The target is a protein containing a kinase domain, from the fungal order Boletales. Its binding site is mostly loop, with a helix at one side, and mixes hydrophobic side chains with several arginines.

Target sequence: MPEAGSWLTSLKNPNDKLWCVTKQLFEGIDFMHSLGVAHLDIKPGNILVPHHGGRLSIIDYNRAVRITNGRGSFRGVVGTEGYMAPEVAARSGLWNAICADLWSTGKTLKELCMRCDSSAPGREALLAISRRLMNTKPADRPKMSEVLLSMSQFENANLGTVQ

Starting binder, a minibinder of 81 residues: MKARAVDEKGNVSYYDVLSIEIEKLAPNFYEIEVKVRDLETGKIATATPIGLYNFLKSKPKGSMIIEDDELTSVTFEILED

Here is the predicted structure of the unmutated complex.
């Protein structure tokens, strides 16, 4: 049973939780993308991580879009300053919604990694993933399924040294 | 049947509702697709609130796609007149 006291929605001891929280985030995004949903406002403020039990939740679907019948690209500026993909923030042209989510995921991951130090298992691998997700060429950003596969390969090579 | 959309700047627009379709994407995860006609321009638009909704008891928020793929975020309400 949890300790007596309130559940907190903030992430304590990020070094110890970096890999696990990141994997849950990526799994959540992969799930929505597999349903043809792009969130379009991925940022730390829309991600809830319970302190004691329960899975990470991605919230606030107010800007989300469904990708159907080949319609996966849009115009307009949506999302939060600092987390919008460069092609969205440019305020012109047509951009791909899944690719926009991938960039915002990379930015969120980078910020989480910056709260950690070298003691966080897998931190350098996650920083490398963040750079791939934040590729200025949208089409070169890896899909979440590819990212999750690379995390599994890392876990197998490290025999459980990451959480 | 009419609908009202309020964008993030507070601008209000009114529409005729052409159709409403609800799709369950996963347990407790829905898309509501509302096709509308702009009362001023006659153009067709689609509002697609996504997420966990009590559709009948709330003003769902979601994206609206205008005919040339323009996306805007709106609070959407179907009006009973």
């Amino acid at each position: 049973m949890p300790e007596a006291g309130s559940w907190l929605t903030s992430l304590k001891n990020p070094n110890d939780k970096l890999w696990c929280v990141t994997k849950q985030l990526f799994e959540g995004i992969d799930f929505m993308h597999s349903l043809g949903v792009a969130h379009l406002d991925i940022k730390p403020g829309n991600i809830l991580v319970p302190h004691h039990g329960g899975r990470l939740s991605i919230i606030d679907y107010n800007r989300a879009v469904r990708i159907t019948n080949g319609r996966g690209s849009f115009r307009g500026v949506v999302g939060t300053e600092g987390y919008m993909a460069p092609e969205v923030a440019a305020r012109s042209g047509l951009w791909n919604a899944i690719c926009a989510d991938l960039w915002s995921t990379g930015k969120t991951l980078k910020e989480l990694c910056m709260r950690c130090d070298s003691s966080a298992p897998g931190r350098e691998a996650l920083l490398a993933i963040s750079r791939r997700l934040m590729n200025t060429k949208p089409a070169d950003r890896p899909k979440m399924s590819e990212v999750l596969l690379s995390m599994s390969q890392f876990e197998n090579a490290n025999l459980g040294t990451v959480q | 049947m009419k609908a009202r959309a309020v964008d993030e700047k507070g601008n209000v627009s009114y529409y005729d509702v052409l159709s409403i379709e609800i799709e369950k994407l996963a347990p407790n995860f829905y898309e509501i697709e509302v096709k509308v006609r702009d009362l001023e321009t006659g153009k067709i638009a689609t509002a697609t609130p996504i997420g966990l909704y009590n559709f009948l008891k709330s003003k769902p928020k979601g994206s609206m796609i205008i005919e040339d793929d323009e996306l805007t975020s709106v609070t959407f309400e179907i009006l009973e007149d």

All the structures and binding outcomes here come from computation; none has been measured. Each candidate makes one or more replacements in the incumbent, the best binder so far, and is compared with it.

## Candidate 1: positions 25, 50 and 70

Q: The binder's Leu25, on strand 2, grazes target Leu35, Val37 and Arg66. Its Ile50, on strand 4, packs against target Val37, Ala64, Val65 and Arg66, and its Glu70, on strand 6, against target Arg75. Do Leu25 to Glu, Ile50 to Met and Glu70 to Trp together gain or lose predicted affinity?

A: They lose a great deal. No reliable bound arrangement emerges, and we cannot single out one replacement as the cause.

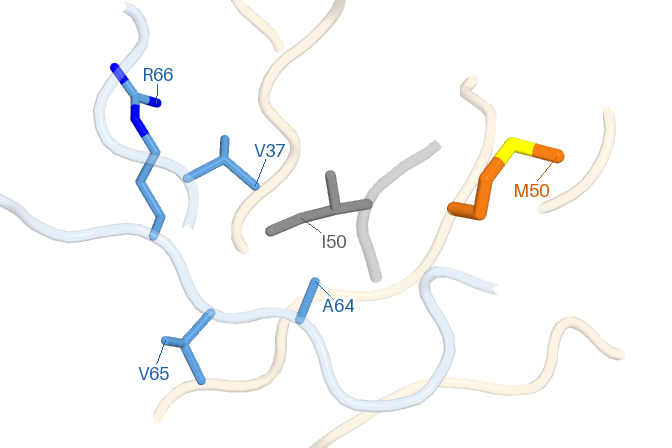
Ile50 to Met, overlaid on the incumbent's pose by target Val37, Ala64, Val65 and Arg66, with the old side chain gray, the new orange and target residues blue. Dashes in these pictures mark polar contacts in a single prediction; only those that persist from model to model count as bonds in the text.

## Candidate 2: position 61

Q: On strand 5, the binder's Lys61 rests against target Asn62. Does Lys61 to Thr improve predicted binding?

A: No, it makes it worse. Threonine still touches that asparagine, and binder Ser63 even gains a backbone hydrogen bond to it, so the contacts leave the loss unexplained.

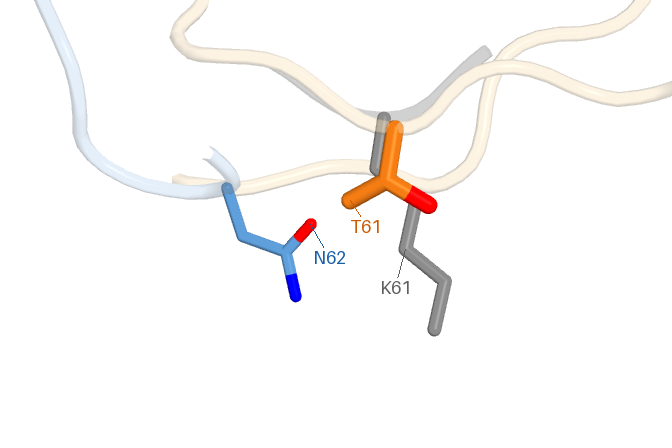
Lys61 to Thr beside target Asn62.

## Candidate 3: position 69

Q: The binder's Asp69, in a loop, forms a salt bridge with target Arg71 and a backbone hydrogen bond with target Arg75. Is Asp69 to Val worth synthesizing for tighter binding?

A: No, it is predicted to bind far worse, with no dependable pose. Valine removes a negative charge between arginines, and its branched side chain may also suit the loop poorly.

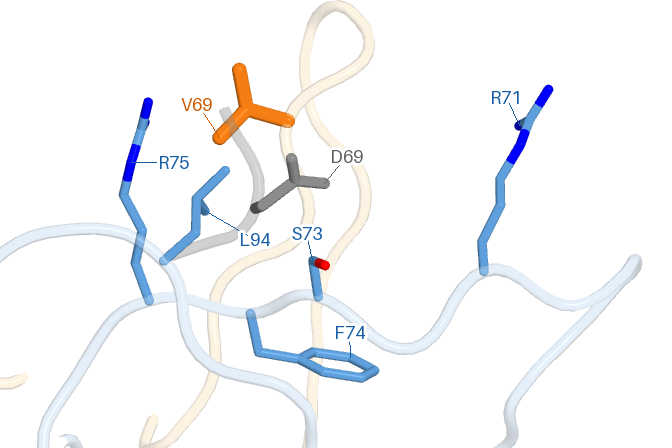
Asp69 to Val near target Arg71, Phe74, Arg75 and Leu94.

## Candidate 4: position 25

Q: The binder's Leu25 only brushes target Leu35, Val37 and Arg66. Does Leu25 to Tyr render the modelled binder less effective?

A: Yes, much less, and the model cannot place it with confidence. Even a lightly touching residue can matter: leucine may fit a space, or support the binder's strand, in a way that a bulky ring cannot.

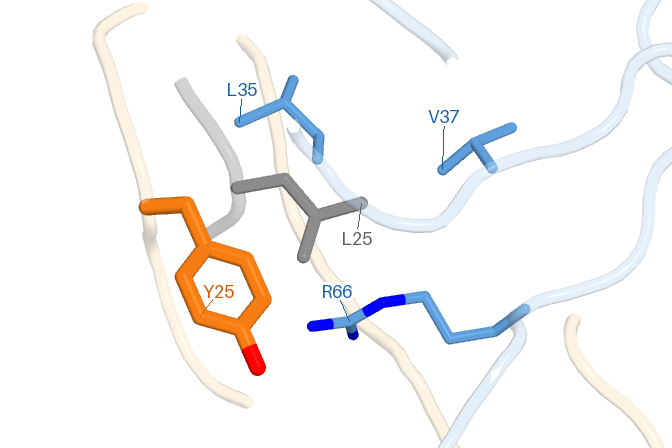
Leu25 to Tyr, overlaid on the incumbent's pose by target Leu35, Val37 and Arg66.

## Candidate 5: position 31

Q: On strand 3, the binder's Glu31 lies against target Arg66 and forms a salt bridge with it. Does Glu31 to Met gain or lose predicted affinity?

A: It gains, and becomes the incumbent. Methionine packs against target Val37 as well as Arg66. Binder Met64 picks up target Arg63 and Val78, while binder Ile50 lets go of target Val37, Ala64 and Val65. The new hydrophobic packing plausibly makes up for the salt bridge, though several contacts shift at once.

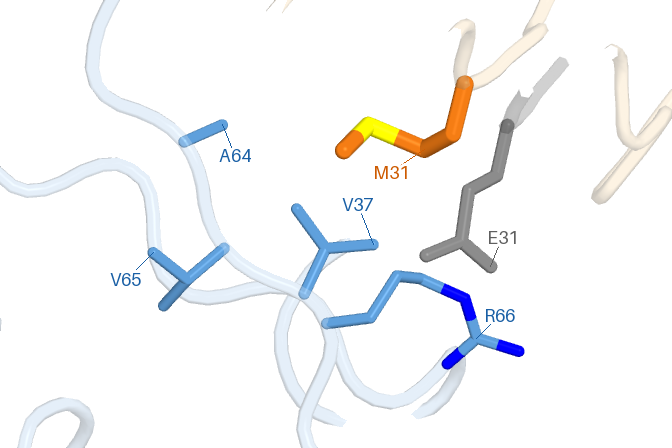
Glu31 to Met near target Val37, Ala64, Val65 and Arg66.

## Candidate 6: position 25

Q: The binder's Leu25 sits at the fringe of target Leu35, Val37 and Arg66. Does Leu25 to Arg improve predicted binding?

A: No, it makes it far worse. The arginine packs against target Leu35 and hydrogen-bonds to its backbone, but brings a positive charge close to target Arg66. Repulsion probably contributes, although the result with uncharged tyrosine suggests that losing leucine's fit matters too.

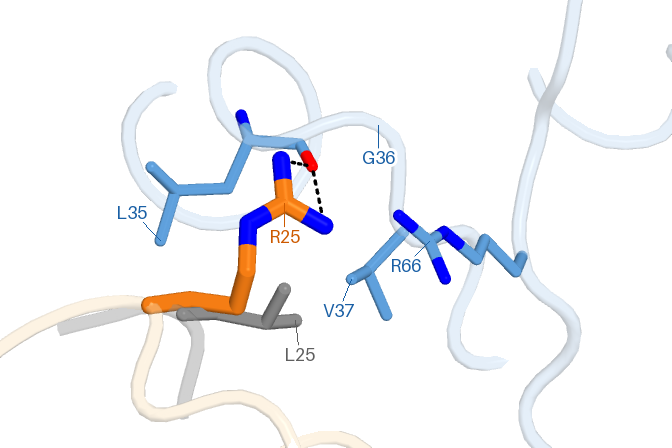
Leu25 to Arg near target Leu35, Gly36, Val37 and Arg66.

## Candidate 7: position 70

Q: The binder's Glu70 lies along target Arg75. Is Glu70 to Asp worth making for tighter binding?

A: No, it is expected to bind worse. Aspartate keeps that contact, and binder Ser63 gains hydrogen bonds to the backbone of target Asn62 and Arg63, but binder Met64 loses target Arg63 and Val78. With charge unchanged, the shorter side chain may be altering how the binder sits.

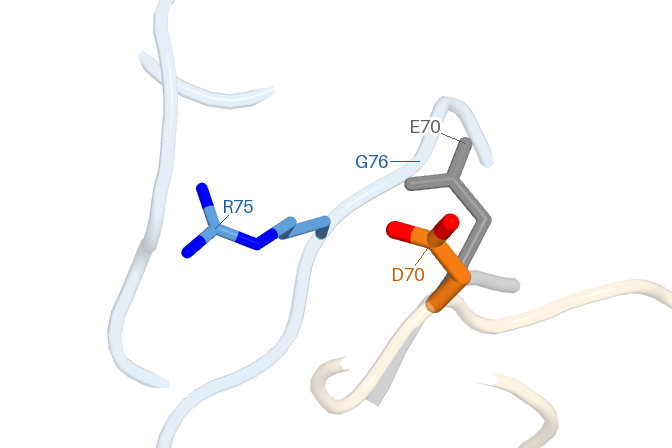
Glu70 to Asp beside target Arg75 and Gly76.

## Candidate 8: positions 31, 50 and 64

Q: The binder's Met31 touches target Val37 and Arg66, its Ile50 now touches target Asn62, and its Met64, on strand 5, touches target Arg63 and Val78. Do Met31 to Glu, Ile50 to Phe and Met64 to Asn render the modelled binder less effective?

A: No, more effective, and all three carry forward. Glu31 restores the salt bridge to target Arg66, Phe50 packs against target Tyr61 and Ala64, and Asn64 lies against target Arg63 while hydrogen-bonding to the backbone of target Arg63 and Ala64. Binder Ser73 also meets target Arg63. A ring on a hydrophobic patch and an amide against exposed backbone both make chemical sense, but we cannot divide the credit.

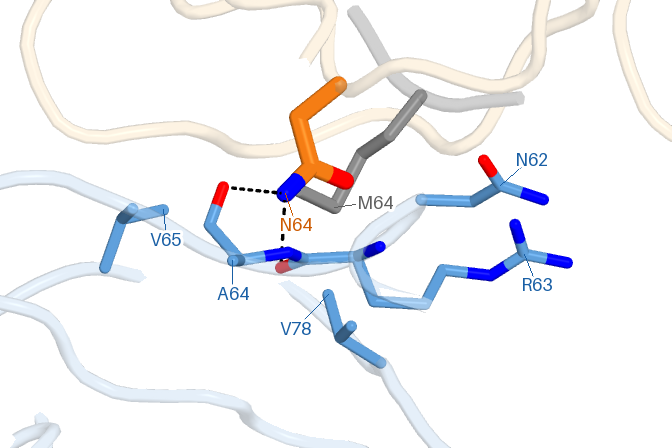
Met64 to Asn near target Asn62, Arg63, Ala64, Val65 and Val78.

## Candidate 9: position 69

Q: The binder's Asp69 pairs with target Arg71, bonds to the backbone of target Arg75 and now touches target Leu94. Does Asp69 to Glu gain or lose predicted affinity?

A: It loses. Glutamate keeps the backbone bond and the leucine contact, but its salt bridge goes to target Arg75 instead. Charge alone is evidently not enough; aspartate's shorter reach may fit this loop better.

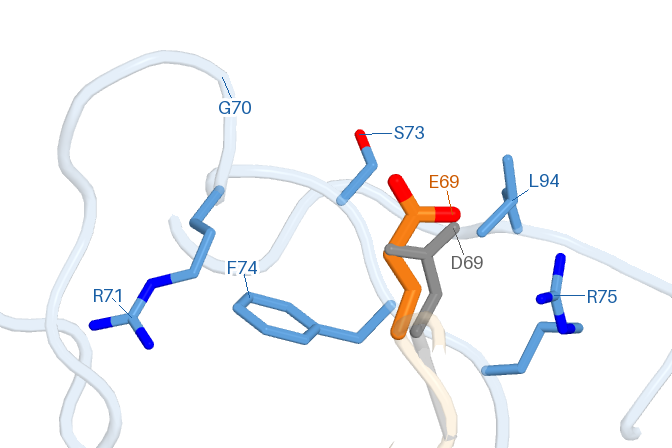
Asp69 to Glu near target Arg71, Phe74, Arg75 and Leu94.

## Candidate 10: position 63

Q: On strand 5, the binder's Ser63 shares a backbone hydrogen bond with target Asn62. Does Ser63 to Ala improve predicted binding?

A: No, it is roughly neutral, and the incumbent stays. The bond survives, as it needs no side chain, so the hydroxyl seems dispensable. Binder Glu8 loses its salt bridge to target Arg63 without evident net cost.

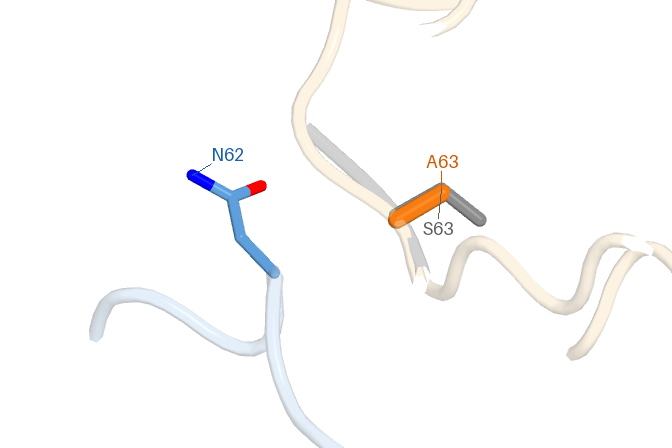
Ser63 to Ala beside target Asn62.

## Candidate 11: positions 23, 31 and 69

Q: The binder's Glu23, on strand 2, and Glu31 both form salt bridges with target Arg66, while its Asp69 engages target Arg71, Arg75 and Leu94. Is a candidate with Glu23 to Asn, Glu31 to Lys and Asp69 to Glu worth synthesizing?

A: No, predicted binding is far worse, and no credible pose appears. Target Arg66 loses both acidic partners and is offered a positive lysine, which probably hurts. Glu69 is already unfavorable alone, so the blame may be shared.

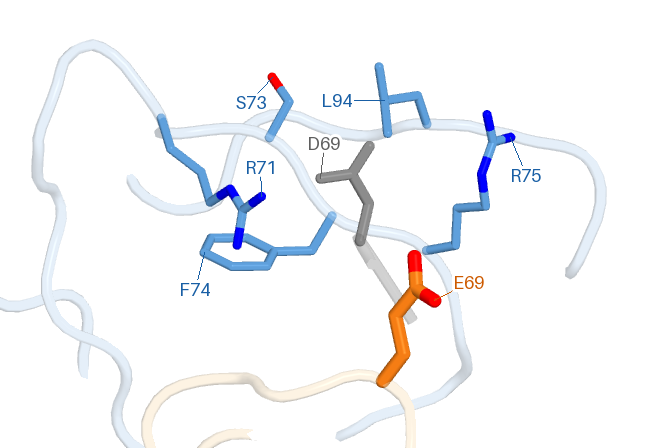
Asp69 to Glu, overlaid on the incumbent's pose by target Arg71, Phe74, Arg75 and Leu94.

## Candidate 12: position 71

Q: On strand 6, the binder's Leu71 nestles among target Val65, Phe74, Val78 and Trp95, and shares a backbone hydrogen bond with target Arg75. Does Leu71 to Ala render the modelled binder less effective?

A: Yes, far less. The backbone bond remains, but the packing against that whole hydrophobic cluster disappears. A methyl group is apparently too small to fill it, which marks leucine as a likely anchor.

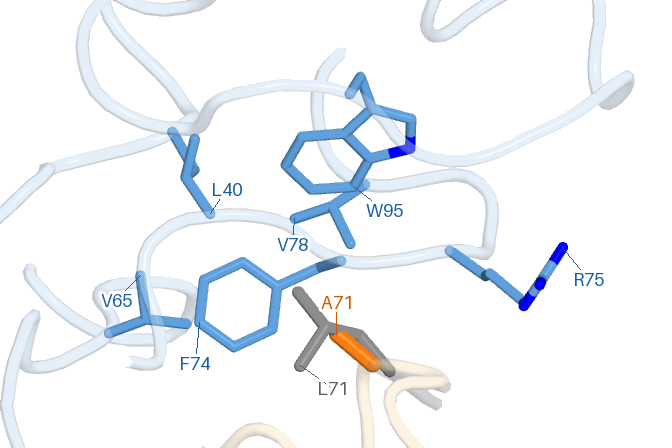
Leu71 to Ala among target Leu40, Val65, Phe74, Val78 and Trp95.

## Candidate 13: positions 25, 26 and 66

Q: The binder's Leu25 skims target Leu35, Val37 and Arg66, and its neighbor Ala26 packs against the target's helical Phe31. On strand 5, binder Ile66 touches target Phe74. Do Leu25 to Gln, Ala26 to Phe and Ile66 to Met gain or lose predicted affinity?

A: They lose heavily, leaving no trustworthy pose. Replacing Leu25 is suspect from earlier candidates, and a ring at 26 could crowd the helix, but none of these replacements is tested alone.

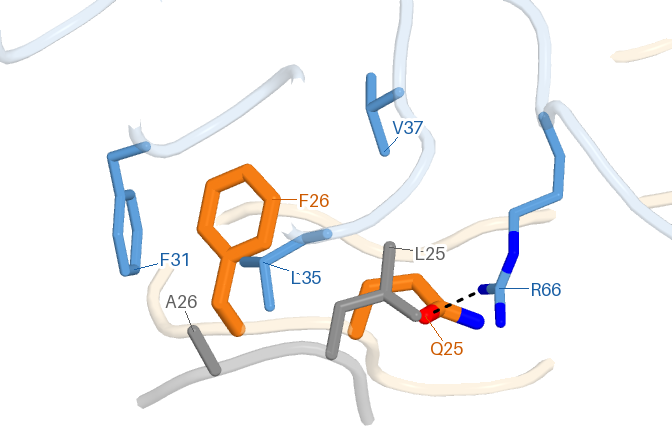
Ala26 to Phe and Leu25 to Gln near target Phe31, Leu35, Val37 and Arg66.

## Candidate 14: positions 60, 63 and 64

Q: The binder's Pro60, in a loop, has no lasting target contact. Its Ser63 bonds to the backbone of target Asn62, and its Asn64 to that of target Arg63 and Ala64. Do Pro60 to Asn, Ser63 to Ala and Asn64 to Leu improve predicted binding?

A: No, they make it far worse, and the binder's placement becomes uncertain. Ala63 alone is neutral, so suspicion falls on the other two, especially leucine, which cannot reproduce the amide's hydrogen bonds.

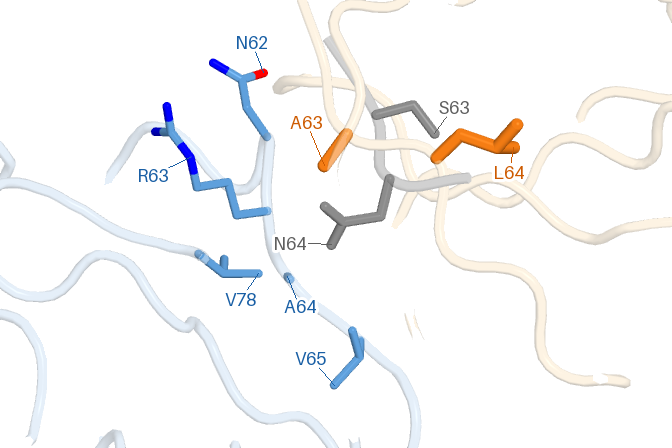
Asn64 to Leu and Ser63 to Ala near target Asn62, Arg63, Ala64 and Val78.

## Candidate 15: positions 49, 60 and 63

Q: Neither the binder's Pro49, on strand 4, nor its Pro60 holds a steady target contact, while its Ser63 bonds to target Asn62. Are Pro49 to Ala, Pro60 to Asn and Ser63 to Ala together worth synthesizing?

A: Yes, likely so: predicted binding improves, and this becomes the incumbent. Ala49 and Asn60 still make no steady contact, and Ala63 only brushes target Asn62, so the contacts do not explain the gain. Removing prolines may let the binder's backbone settle better. Since Asn60 and Ala63 are tolerated here, Leu64 looks more responsible for the previous loss.

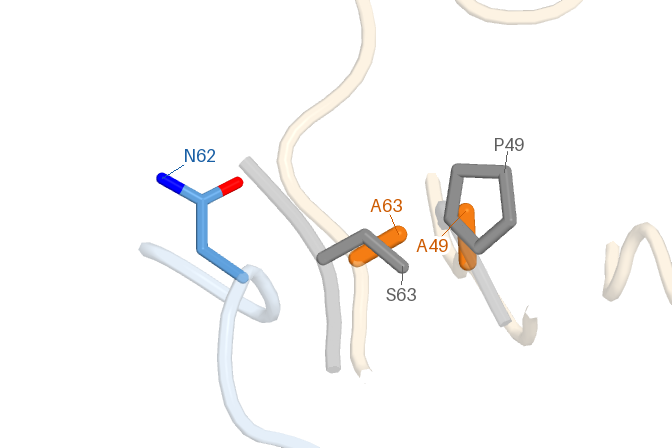
Ser63 to Ala and Pro49 to Ala, shown with target Asn62.

## Candidate 16: positions 29, 50 and 63

Q: On strand 3, the binder's Phe29 packs against target Leu35, Val37 and Tyr61. Its Phe50 now covers target Val37, Ala64, Val65 and Arg66, and its Ala63 grazes target Asn62. Do Phe29 to Met, Phe50 to His and Ala63 to Ile render the modelled binder less effective?

A: Yes, much less. Met29 misses target Leu35, His50 trades target Val37 and Arg66 for Tyr61, and Ile63 packs against target Asn62. Binder Lys61 gains a backbone bond to that asparagine, but binder Glu8 loses its salt bridge and Asn64 its bond to target Ala64. Poorer hydrophobic coverage is a plausible cause, though no replacement is isolated.

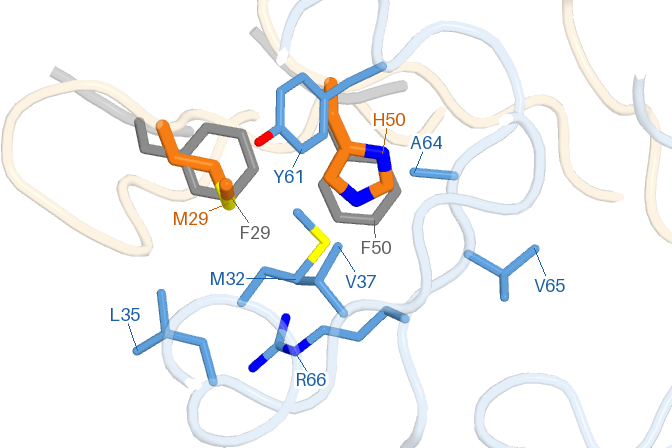
Phe50 to His and Phe29 to Met near target Leu35, Val37, Tyr61, Ala64, Val65 and Arg66.

## Candidate 17: position 48

Q: On strand 4, the binder's Thr48 just reaches target Ala64. Does Thr48 to Val gain or lose predicted affinity?

A: Neither, and the incumbent stays. Valine touches just as lightly, while binder Ala63 regains a backbone bond to target Asn62. Exchanging a hydroxyl for a similarly sized methyl seems to matter little at this edge.

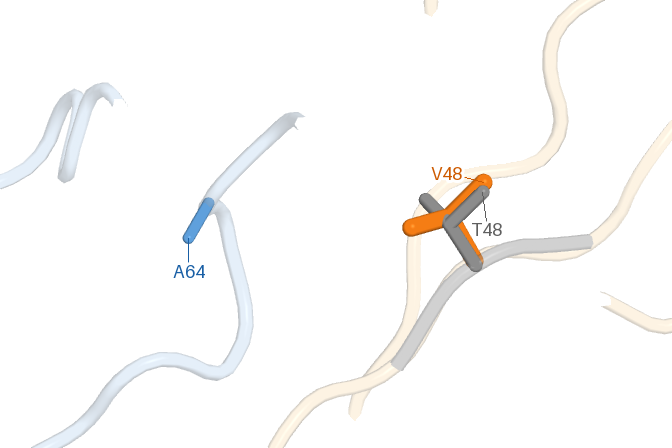
Thr48 to Val beside target Ala64.

## Candidate 18: positions 25, 50 and 64

Q: The binder's Leu25 borders target Leu35, Val37 and Arg66, its Phe50 covers target Val37 and Ala64 through Arg66, and its Asn64 bonds to the backbone of target Arg63 and Ala64. Do Leu25 to Asn, Phe50 to Tyr and Asn64 to Asp improve predicted binding?

A: No, they make it far worse, with no convincing pose. Any could contribute: Leu25 is lost, tyrosine brings a hydroxyl to a largely hydrophobic patch, and aspartate cannot donate the hydrogen bonds that asparagine can.

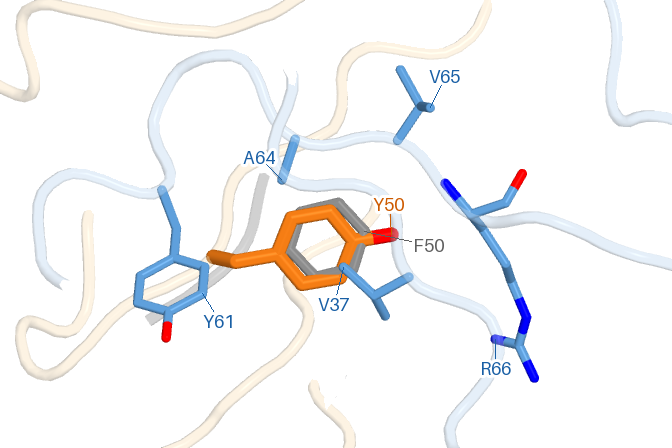
Phe50 to Tyr near target Val37, Tyr61, Ala64, Val65 and Arg66.

## What the target wants

Candidate 15 is the best overall, predicted to bind far better than the start and with a confidently modelled interface. It carries Pro49 to Ala, Ile50 to Phe, Pro60 to Asn, Ser63 to Ala and Met64 to Asn.

Final sequence: MKARAVDEKGNVSYYDVLSIEIEKLAPNFYEIEVKVRDLETGKIATATAFGLYNFLKSKNKGANIIEDDELTSVTFEILED

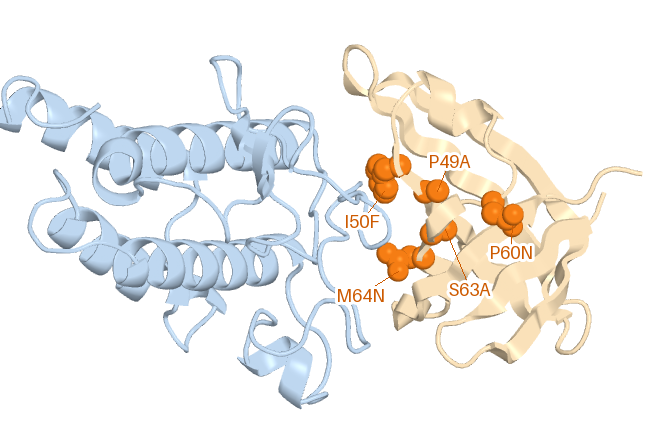
The whole final complex, with the target pale blue, the binder pale orange and side chains that differ from the start as orange spheres.

The predictions favor hydrophobic side chains on two patches. Binder Leu71, the best-supported anchor, fills the cluster of target Val65, Phe74, Val78 and Trp95, with binder Ile66 alongside. Binder Phe29 and Phe50 cover the surface around target Val37, and binder Asn64 supplies an amide to the backbone of target Arg63 and Ala64, though evidence for these three comes from combined replacements.

They also favor acids facing the target's arginines: binder Glu8 at target Arg63, Glu23 and Glu31 at target Arg66, and Asp69 and Glu70 at target Arg75, which is Asp69's salt-bridge partner in the final model. Length matters at 69 and 70, whereas 31 can also take methionine. Positions 48 and 63 tolerate small, conservative changes.

The predictions argue against shrinking binder Leu71, putting threonine in place of Lys61, stripping hydrogen-bond donors from position 64, or bringing positive charge near target Arg66. They also favor keeping binder Leu25: despite its light contact, every candidate that replaces it is predicted to bind far worse.